Q: A glutamine in a loop sits at the middle of this site on a PIN domain protein from Spirochaetota. How does the nanobody meet it?

The target: MSFEIESKLLIQEQIKKGYFNLVWSFILDFENEENPYEDIKESVKNWKKISKEFVQPEDVIRIKANELRKKYGFGAKDSLHISCALYSQCDYLLTTDKKMIKKGLSLNHIKILNPIQFVAQMEEENDQ

The starting nanobody: QVQLQESGGGLVQAGGSLRLSCAASGNTSDIYDTGWYRQAPGKERELVASIFFGGRTNYADSVKGRFTISRDNAKNTVYLQMNSLKPEDTAVYYCAASRRYYGRNRYYNDDDIDYWGQGTQVTVSS

Predicted complex (target, then binder):
């Protein structure tokens, strides 16, 4: 519990300082608007406020998402998240969805991590 | 299983303009980067411009401000608008496409090209 909370605060500070670029997307907005818990919805909006880019719907995103579903077996919404991240040329996709992270191990291009894994990855790369 | 067909090359006077087209056919859904390379006689092939799946572009320093790469997703076609042409732009221009995805931190790493066009000659006379 405390590790995940502390890692999220660290990541937000690094984004605000310009060390990372956060990309937001239409599918993140769609999912957050479905959230019935207002405190969680507001917390998610704080992440959007610090983003530098916003991905709009595009036909090429949908086409790539369908390829991801067929090739790797991701669900429809997970495929859209990955396709948006690929579209914006992201290095990482951050999620707490354990199934998405596990399936993402088969991808050769983008790393799908939770926030704690991301912080650990960044510390490892700095030590090299 | 991807074929790239270039068009639009030719002879032009210095200061003139040409537009190259690269039409892609076949299964293009795993192409991440499409671009133009050129090779003058006796020189190594060099990147001219590229455009990523999401629209981000990259240009060689020698063509910045003069050349513009763009894409029409409906036609599966990438264009290179070449303005203010110089005799040193004379080369065979090749369309090239890559299936390799790279994040932004690796934007200039490793130019592994999976598909090449046959090339189109551009000649700029003085």
């Amino acid at each position: 519990m405390s590790f995940e909370i502390e890692s999220k605060l660290l990541i937000q500070e690094q984004i605000k300082k310009g060390y990372f670029n956060l990309v937001w997307s239409f599918i993140l907005d769609f999912e957050n608007e479905e959230n019935p818990y207002e405190d969680i919805k507001e917390s998610v909006k704080n992440w959007k406020k610090i983003s530098k880019e916003f991905v709009q719907p595009e036909d090429v995103i949908r086409i790539k998402a369908n390829e991801l579903r067929k090739k790797y077996g991701f669900g429809a919404k997970d495929s859209l998240h990955i396709s948006c991240a690929l579209y914006s040329q992201c290095d990482y996709l951050l999620t707490t969805d354990k199934k998405m992270i596990k399936k993402g191990l088969s991808l050769n291009h983008i790393k799908i991590l939770n926030p704690i894994q991301f912080v650990a990855q960044m510390e490892e790369e700095n030590d090299q | 299983q991807v074929q790239l067909q270039e068009s639009g090359g030719g002879l032009v006077q210095a200061g003139g303009s040409l537009r190259l087209s690269c039409a892609a056919s076949g299964n293009t859904s795993d192409i991440y980067d499409t671009g133009w390379y050129r090779q003058a006689p006796g020189k190594e092939r060099e990147l001219v411009a590229s455009i990523f799946f999401g629209g981000r572009t990259n240009y060689a320093d020698s063509v910045k401000g003069r050349f513009t790469i763009s894409r029409d997703n409906a036609k599966n076609t990438v264009y290179l608008q070449m303005n203010s042409l110089k005799p040193e732009d004379t080369a065979v221009y090749y369309c090239a496409a890559s299936r390799r995805y790279y994040g932004r931190n690796r934007y200039y790493n490793d130019d592994d090209i999976d598909y090449w066009g046959q090339g189109t000659q551009v000649t700029v006379s003085s």

A: That glutamine is the target's Q89, and the binder's CDR2 and CDR3 both pack against it. CDR1 lies by the target's K64 and E67. Numbering runs sequentially along each chain, without an antibody scheme. All structures and effects here come from comparing computed predictions, and none is measured.

Q: What does Y32T, in the binder's CDR1, do?

A: It is predicted to diminish binding sharply. Y32 hydrogen-bonds to the target's K64 and packs against K64 and L86. Threonine keeps a hydroxyl but probably lacks the reach for either job, and the variant has no reliable pose.

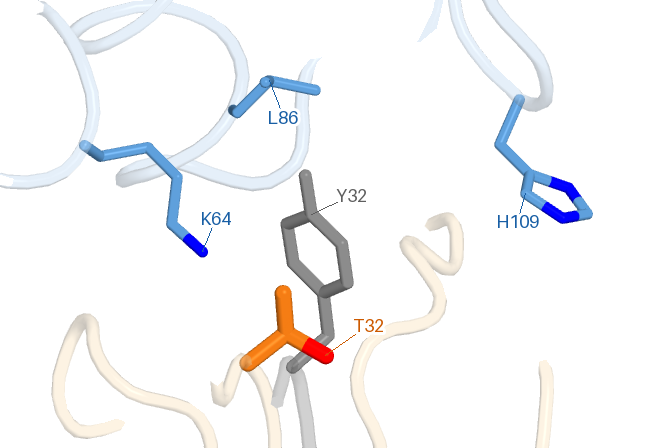
Y32T beside the target's K64, L86 and H109, with the old side chain gray, the new one orange and target residues blue. Only one of the repeated predictions is pictured each time, with dashes for its possible hydrogen bonds; the text goes by what most predictions agree on, which may be fewer bonds.

Q: What about F52W, in CDR2?

A: This mutation is predicted to boost binding. Phenylalanine only packs against the target's Q89. Tryptophan keeps that contact and adds a hydrogen bond to the backbone of L86, presumably through its ring NH. F52W enters the parent sequence, the best design so far, against which each new variant is compared.

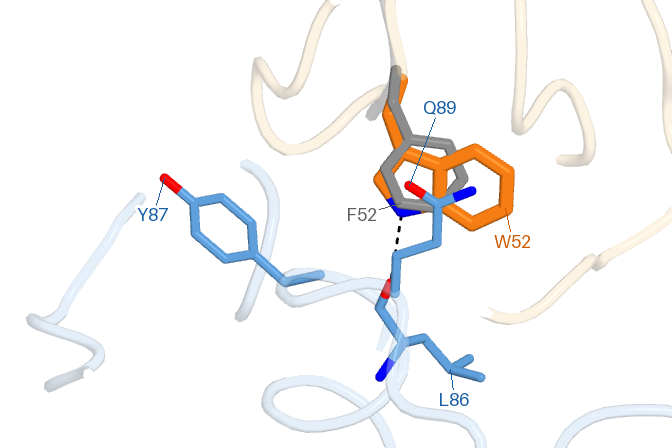
F52W with the target's L86, Y87 and Q89.

Q: And G103Y, in CDR3?

A: Predicted binding diminishes greatly. G103 just grazes the target's Q89, C90 and D91, and with tyrosine there the complex has no dependable arrangement. The loop may pass too close to the target to accommodate a ring.

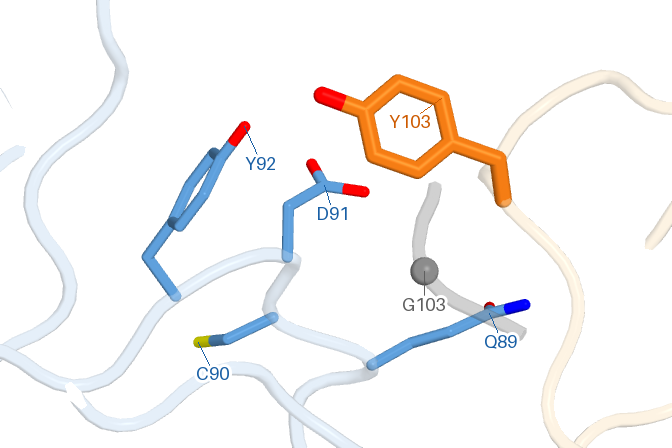
G103Y laid onto the parent's pose, beside the target's Q89, C90 and D91.

Q: How does Y101H/G103D, both in CDR3, fare?

A: The pair is predicted to diminish binding severely. Y101 packs against the target's L86, Q89, H109 and I110 and hydrogen-bonds to the backbone of C90. Histidine is shorter, while aspartate at 103 would bring negative charge near the target's D91. No convincing pose emerges, and either mutation could be responsible.

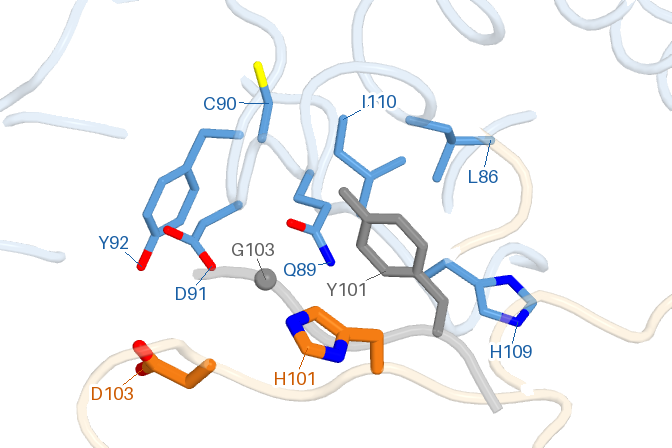
Y101H/G103D among the target's L86, Q89, C90, D91, H109 and I110.

Q: What happens with Y101Q?

A: It is expected to diminish binding by a wide margin. Glutamine still touches the target's L86 and H109, but loses the packing on Q89 and I110 and the bond to C90. The binder's Y102 also loses its backbone hydrogen bond to Q89, and its R99 ends up near the target's K71, a like charge. A flexible amide seems a poor substitute for the ring.

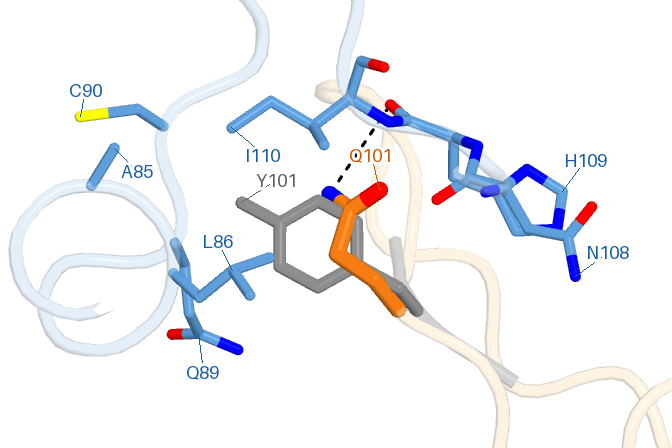
Y101Q with the target's L86, Q89, C90, H109 and I110.

Q: And Y101F?

A: Here too the prediction is greatly diminished binding, with no reliable pose. Phenylalanine lacks only the hydroxyl, so tyrosine's hydrogen bond to the target's C90 backbone probably matters along with its packing.

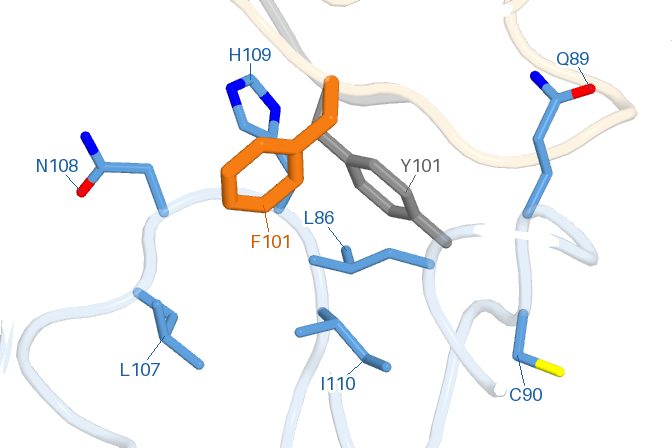
Y101F near the target's L86, Q89, C90, H109 and I110.

Q: What does F53T do in CDR2?

A: It is predicted to diminish binding steeply. The binder's F53 rests on the target's helical residues K64, L86 and Y87. A small polar side chain probably cannot cover that surface, and the variant's placement is uncertain.

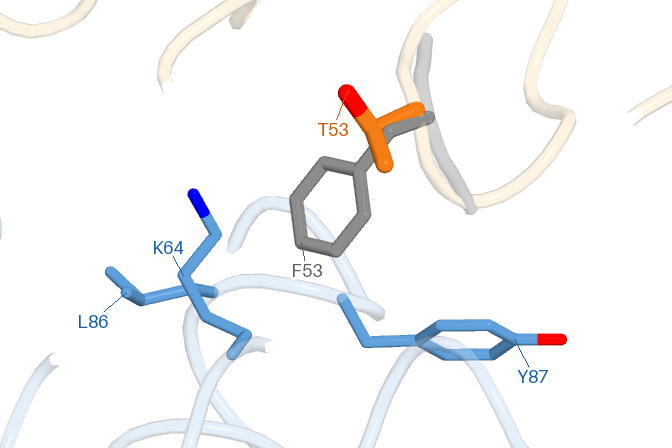
F53T laid onto the parent's pose, by the target's K64, L86 and Y87.

Q: What about G103S?

A: Predicted binding diminishes, though less than with tyrosine. Serine forms a hydrogen bond to the target's D91, where glycine makes only glancing contact, but the binder's R104 loses its backbone bond to that same residue. Even a small side chain appears to disturb a loop that relies on glycine's compactness or flexibility.

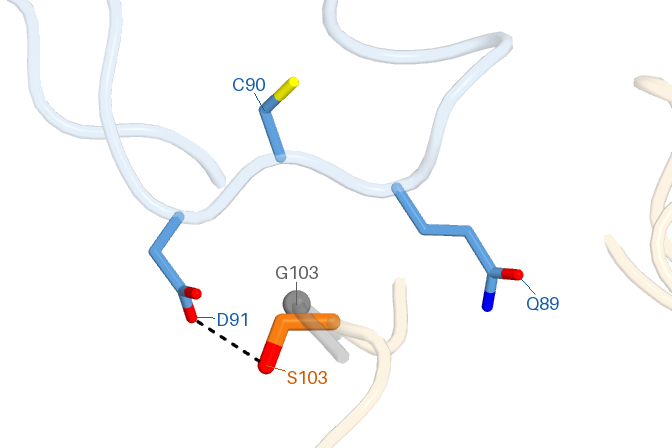
G103S beside the target's Q89, C90 and D91.

Q: How does F53R compare?

A: Binding is predicted to diminish drastically, and no trustworthy pose remains. Arginine is long, but it would replace an aromatic face on the target's L86 and Y87 with a positive charge near K64. Together with the threonine result, this suggests that the patch prefers a ring.

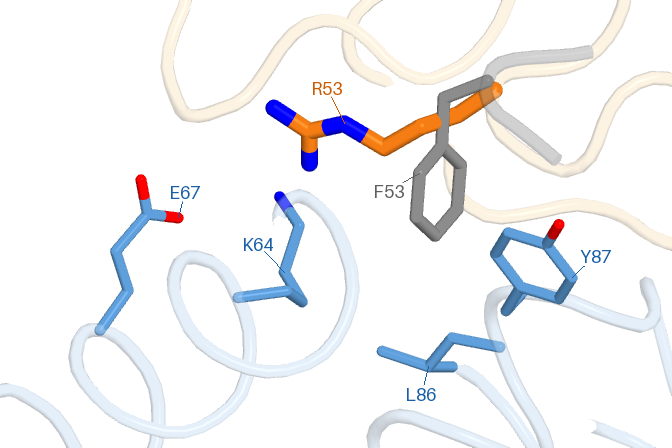
F53R laid onto the parent's pose, near the target's K64, E67, L86 and Y87.

Q: And S29M, in CDR1?

A: It is predicted to diminish binding heavily. In the parent sequence, S29 hydrogen-bonds to the target's E67 and, through its backbone, to K64. Methionine has no hydroxyl and may be too bulky for this polar edge. The variant cannot be placed with confidence.

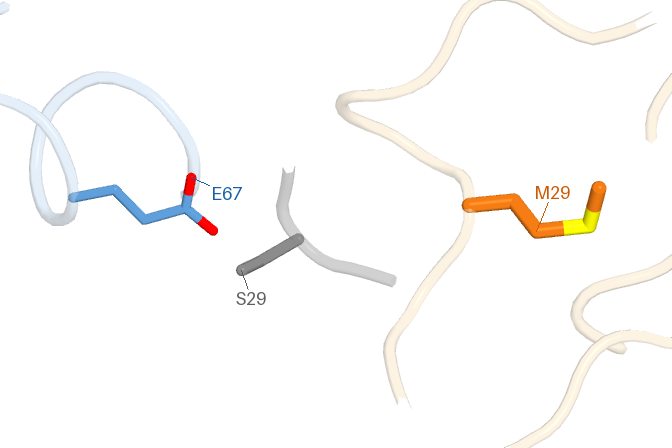
S29M laid onto the parent's pose, next to the target's E67.

Q: What comes of R104T/N105H, in CDR3?

A: A large drop in binding is predicted. R104 forms a salt bridge with the target's E53, hydrogen-bonds to the backbone of S88, packs against Q89, and uses its own backbone to bond with Q89 and D91. N105 only brushes D91 in this parent. The variant has no reliable pose. Losing arginine's charge and reach is the likelier cause, but the two mutations are not separated.

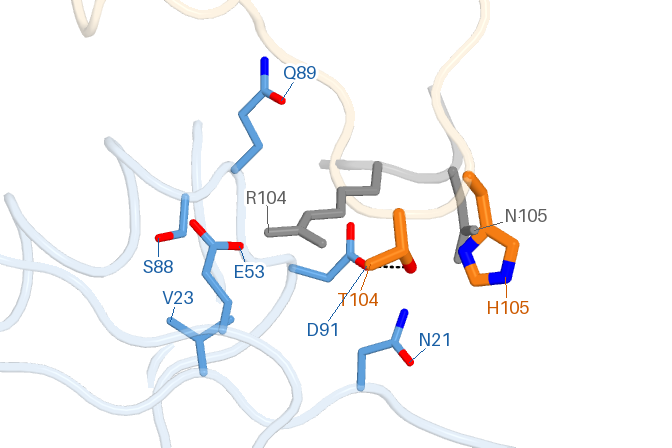
R104T/N105H with the target's E53, S88, Q89 and D91.

Q: What is the effect of F53Y?

A: Predicted binding gets a boost. The ring still packs on the target's L86 and Y87, and although it gives up K64, it gains a hydrogen bond to the Y87 backbone, presumably through the new hydroxyl. The binder's Y101 also gains a bond to the backbone of the target's A85. F53Y joins F52W in the parent sequence.

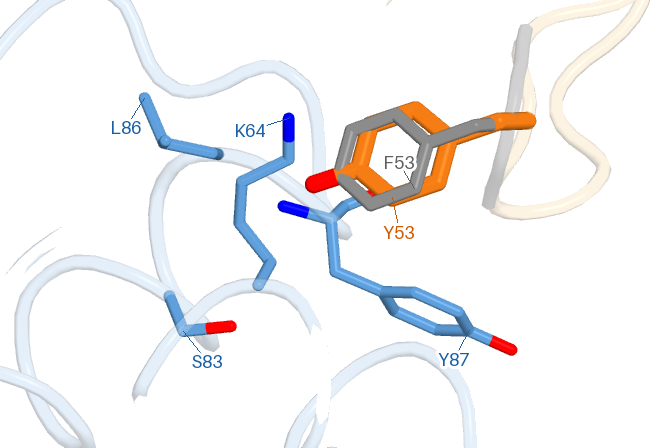
F53Y beside the target's K64, L86 and Y87.

Q: What about R99N, in CDR3?

A: It is predicted to diminish binding substantially. Neither arginine nor asparagine touches the target consistently here, yet the binder's Y101 loses its bond to the target's A85 backbone. R99 may help shape CDR3, although the contacts do not fully explain so large an effect.

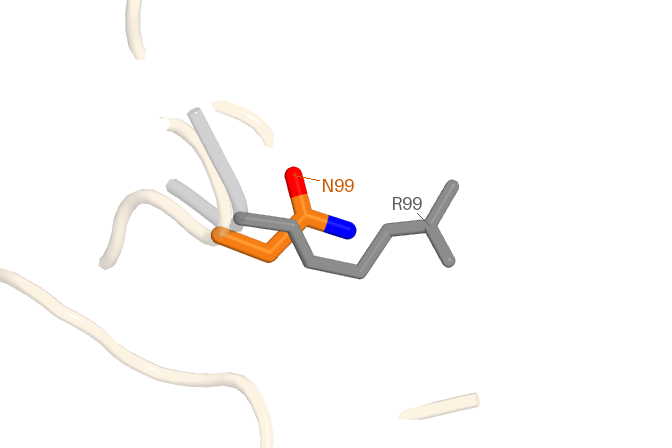
R99N, with no target residue close enough to draw.

Q: And Y107P/D110E, further along CDR3?

A: Together they are predicted to boost binding. Neither position makes lasting contact with the target before or after, so the contacts offer no explanation. Proline might stiffen the loop, but neither mutation can be credited alone. Both are carried into the parent sequence.

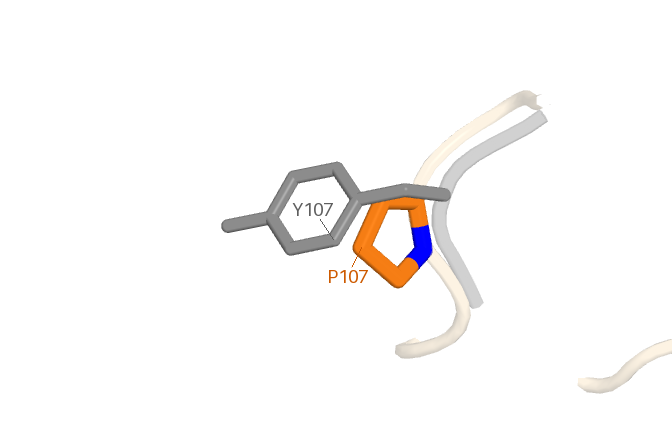
Y107P, with no target residue close enough to draw.

Q: What happens with W52F/Y53F?

A: Restoring both phenylalanines is predicted to diminish binding strongly. The rings still pack, F52 on the target's L86 and Q89, and F53 on V60, L86 and Y87. What disappears is the hydrogen bonding from W52 to the L86 and Y87 backbones and from Y53 to the Y87 backbone. The binder's S29 regains a backbone bond to the target's K64, which apparently does not compensate. This supports a role for the polar groups on those rings.

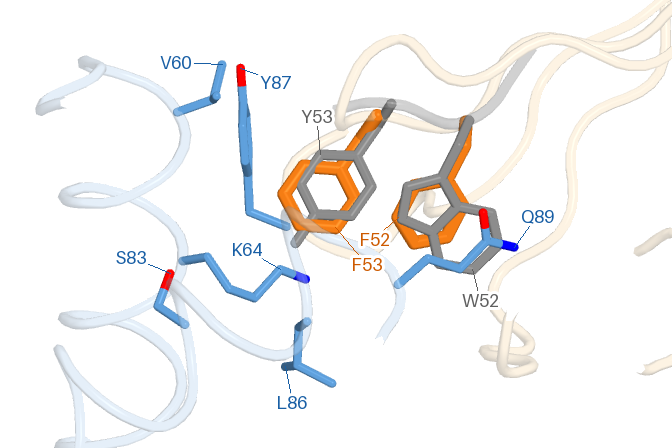
W52F/Y53F with the target's V60, L86, Y87 and Q89.

Q: What does D33N do in CDR1?

A: Predicted binding stays about the same. Neither side chain has a persistent target contact, and although the binder's S29 picks up a backbone bond to the target's K64, no clear benefit follows. The parent sequence keeps D33.

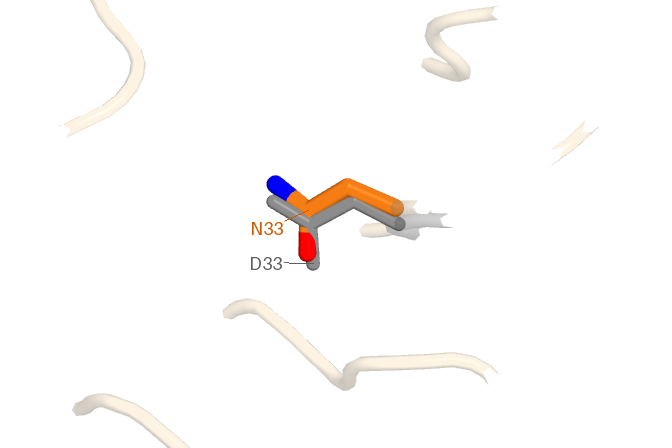
D33N, with no target residue close enough to draw.

Q: Which design is best overall?

A: The one carrying F52W/F53Y/Y107P/D110E. It is predicted to bind far better than the starting nanobody, and its interface is modelled with confidence.

Its sequence: QVQLQESGGGLVQAGGSLRLSCAASGNTSDIYDTGWYRQAPGKERELVASIWYGGRTNYADSVKGRFTISRDNAKNTVYLQMNSLKPEDTAVYYCAASRRYYGRNRPYNEDDIDYWGQGTQVTVSS

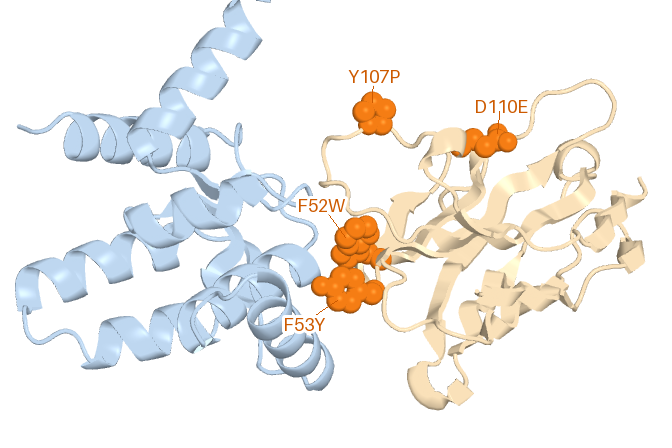
The final complex, with the target pale blue, the binder pale orange and the side chains that differ from the start as orange spheres.

Q: So what does this target want from a binder?

A: The predictions favor aromatic side chains that both pack and hydrogen-bond to the target's backbone between A85 and C90. On the binder, that means tryptophan at 52 against the target's Q89, tyrosine at 53 over V60, L86 and Y87, and tyrosine at 101 among L86, Q89, H109 and I110. Plain phenylalanine does less well at each, and the nonaromatic replacements at 53 and 101 do poorly.

They also favor a CDR3 that lies close along the target's Q89 to D91, with glycine at 103 and probably arginine at 104 reaching the target's E53. The binder's Y32, S29 and R99 are worth keeping, although none makes a steady contact in the final model, and P107 and E110 are favored as a pair. The changes to avoid are adding a side chain at 103, shrinking the interface rings, and removing the polar groups that tie those rings to the target's backbone.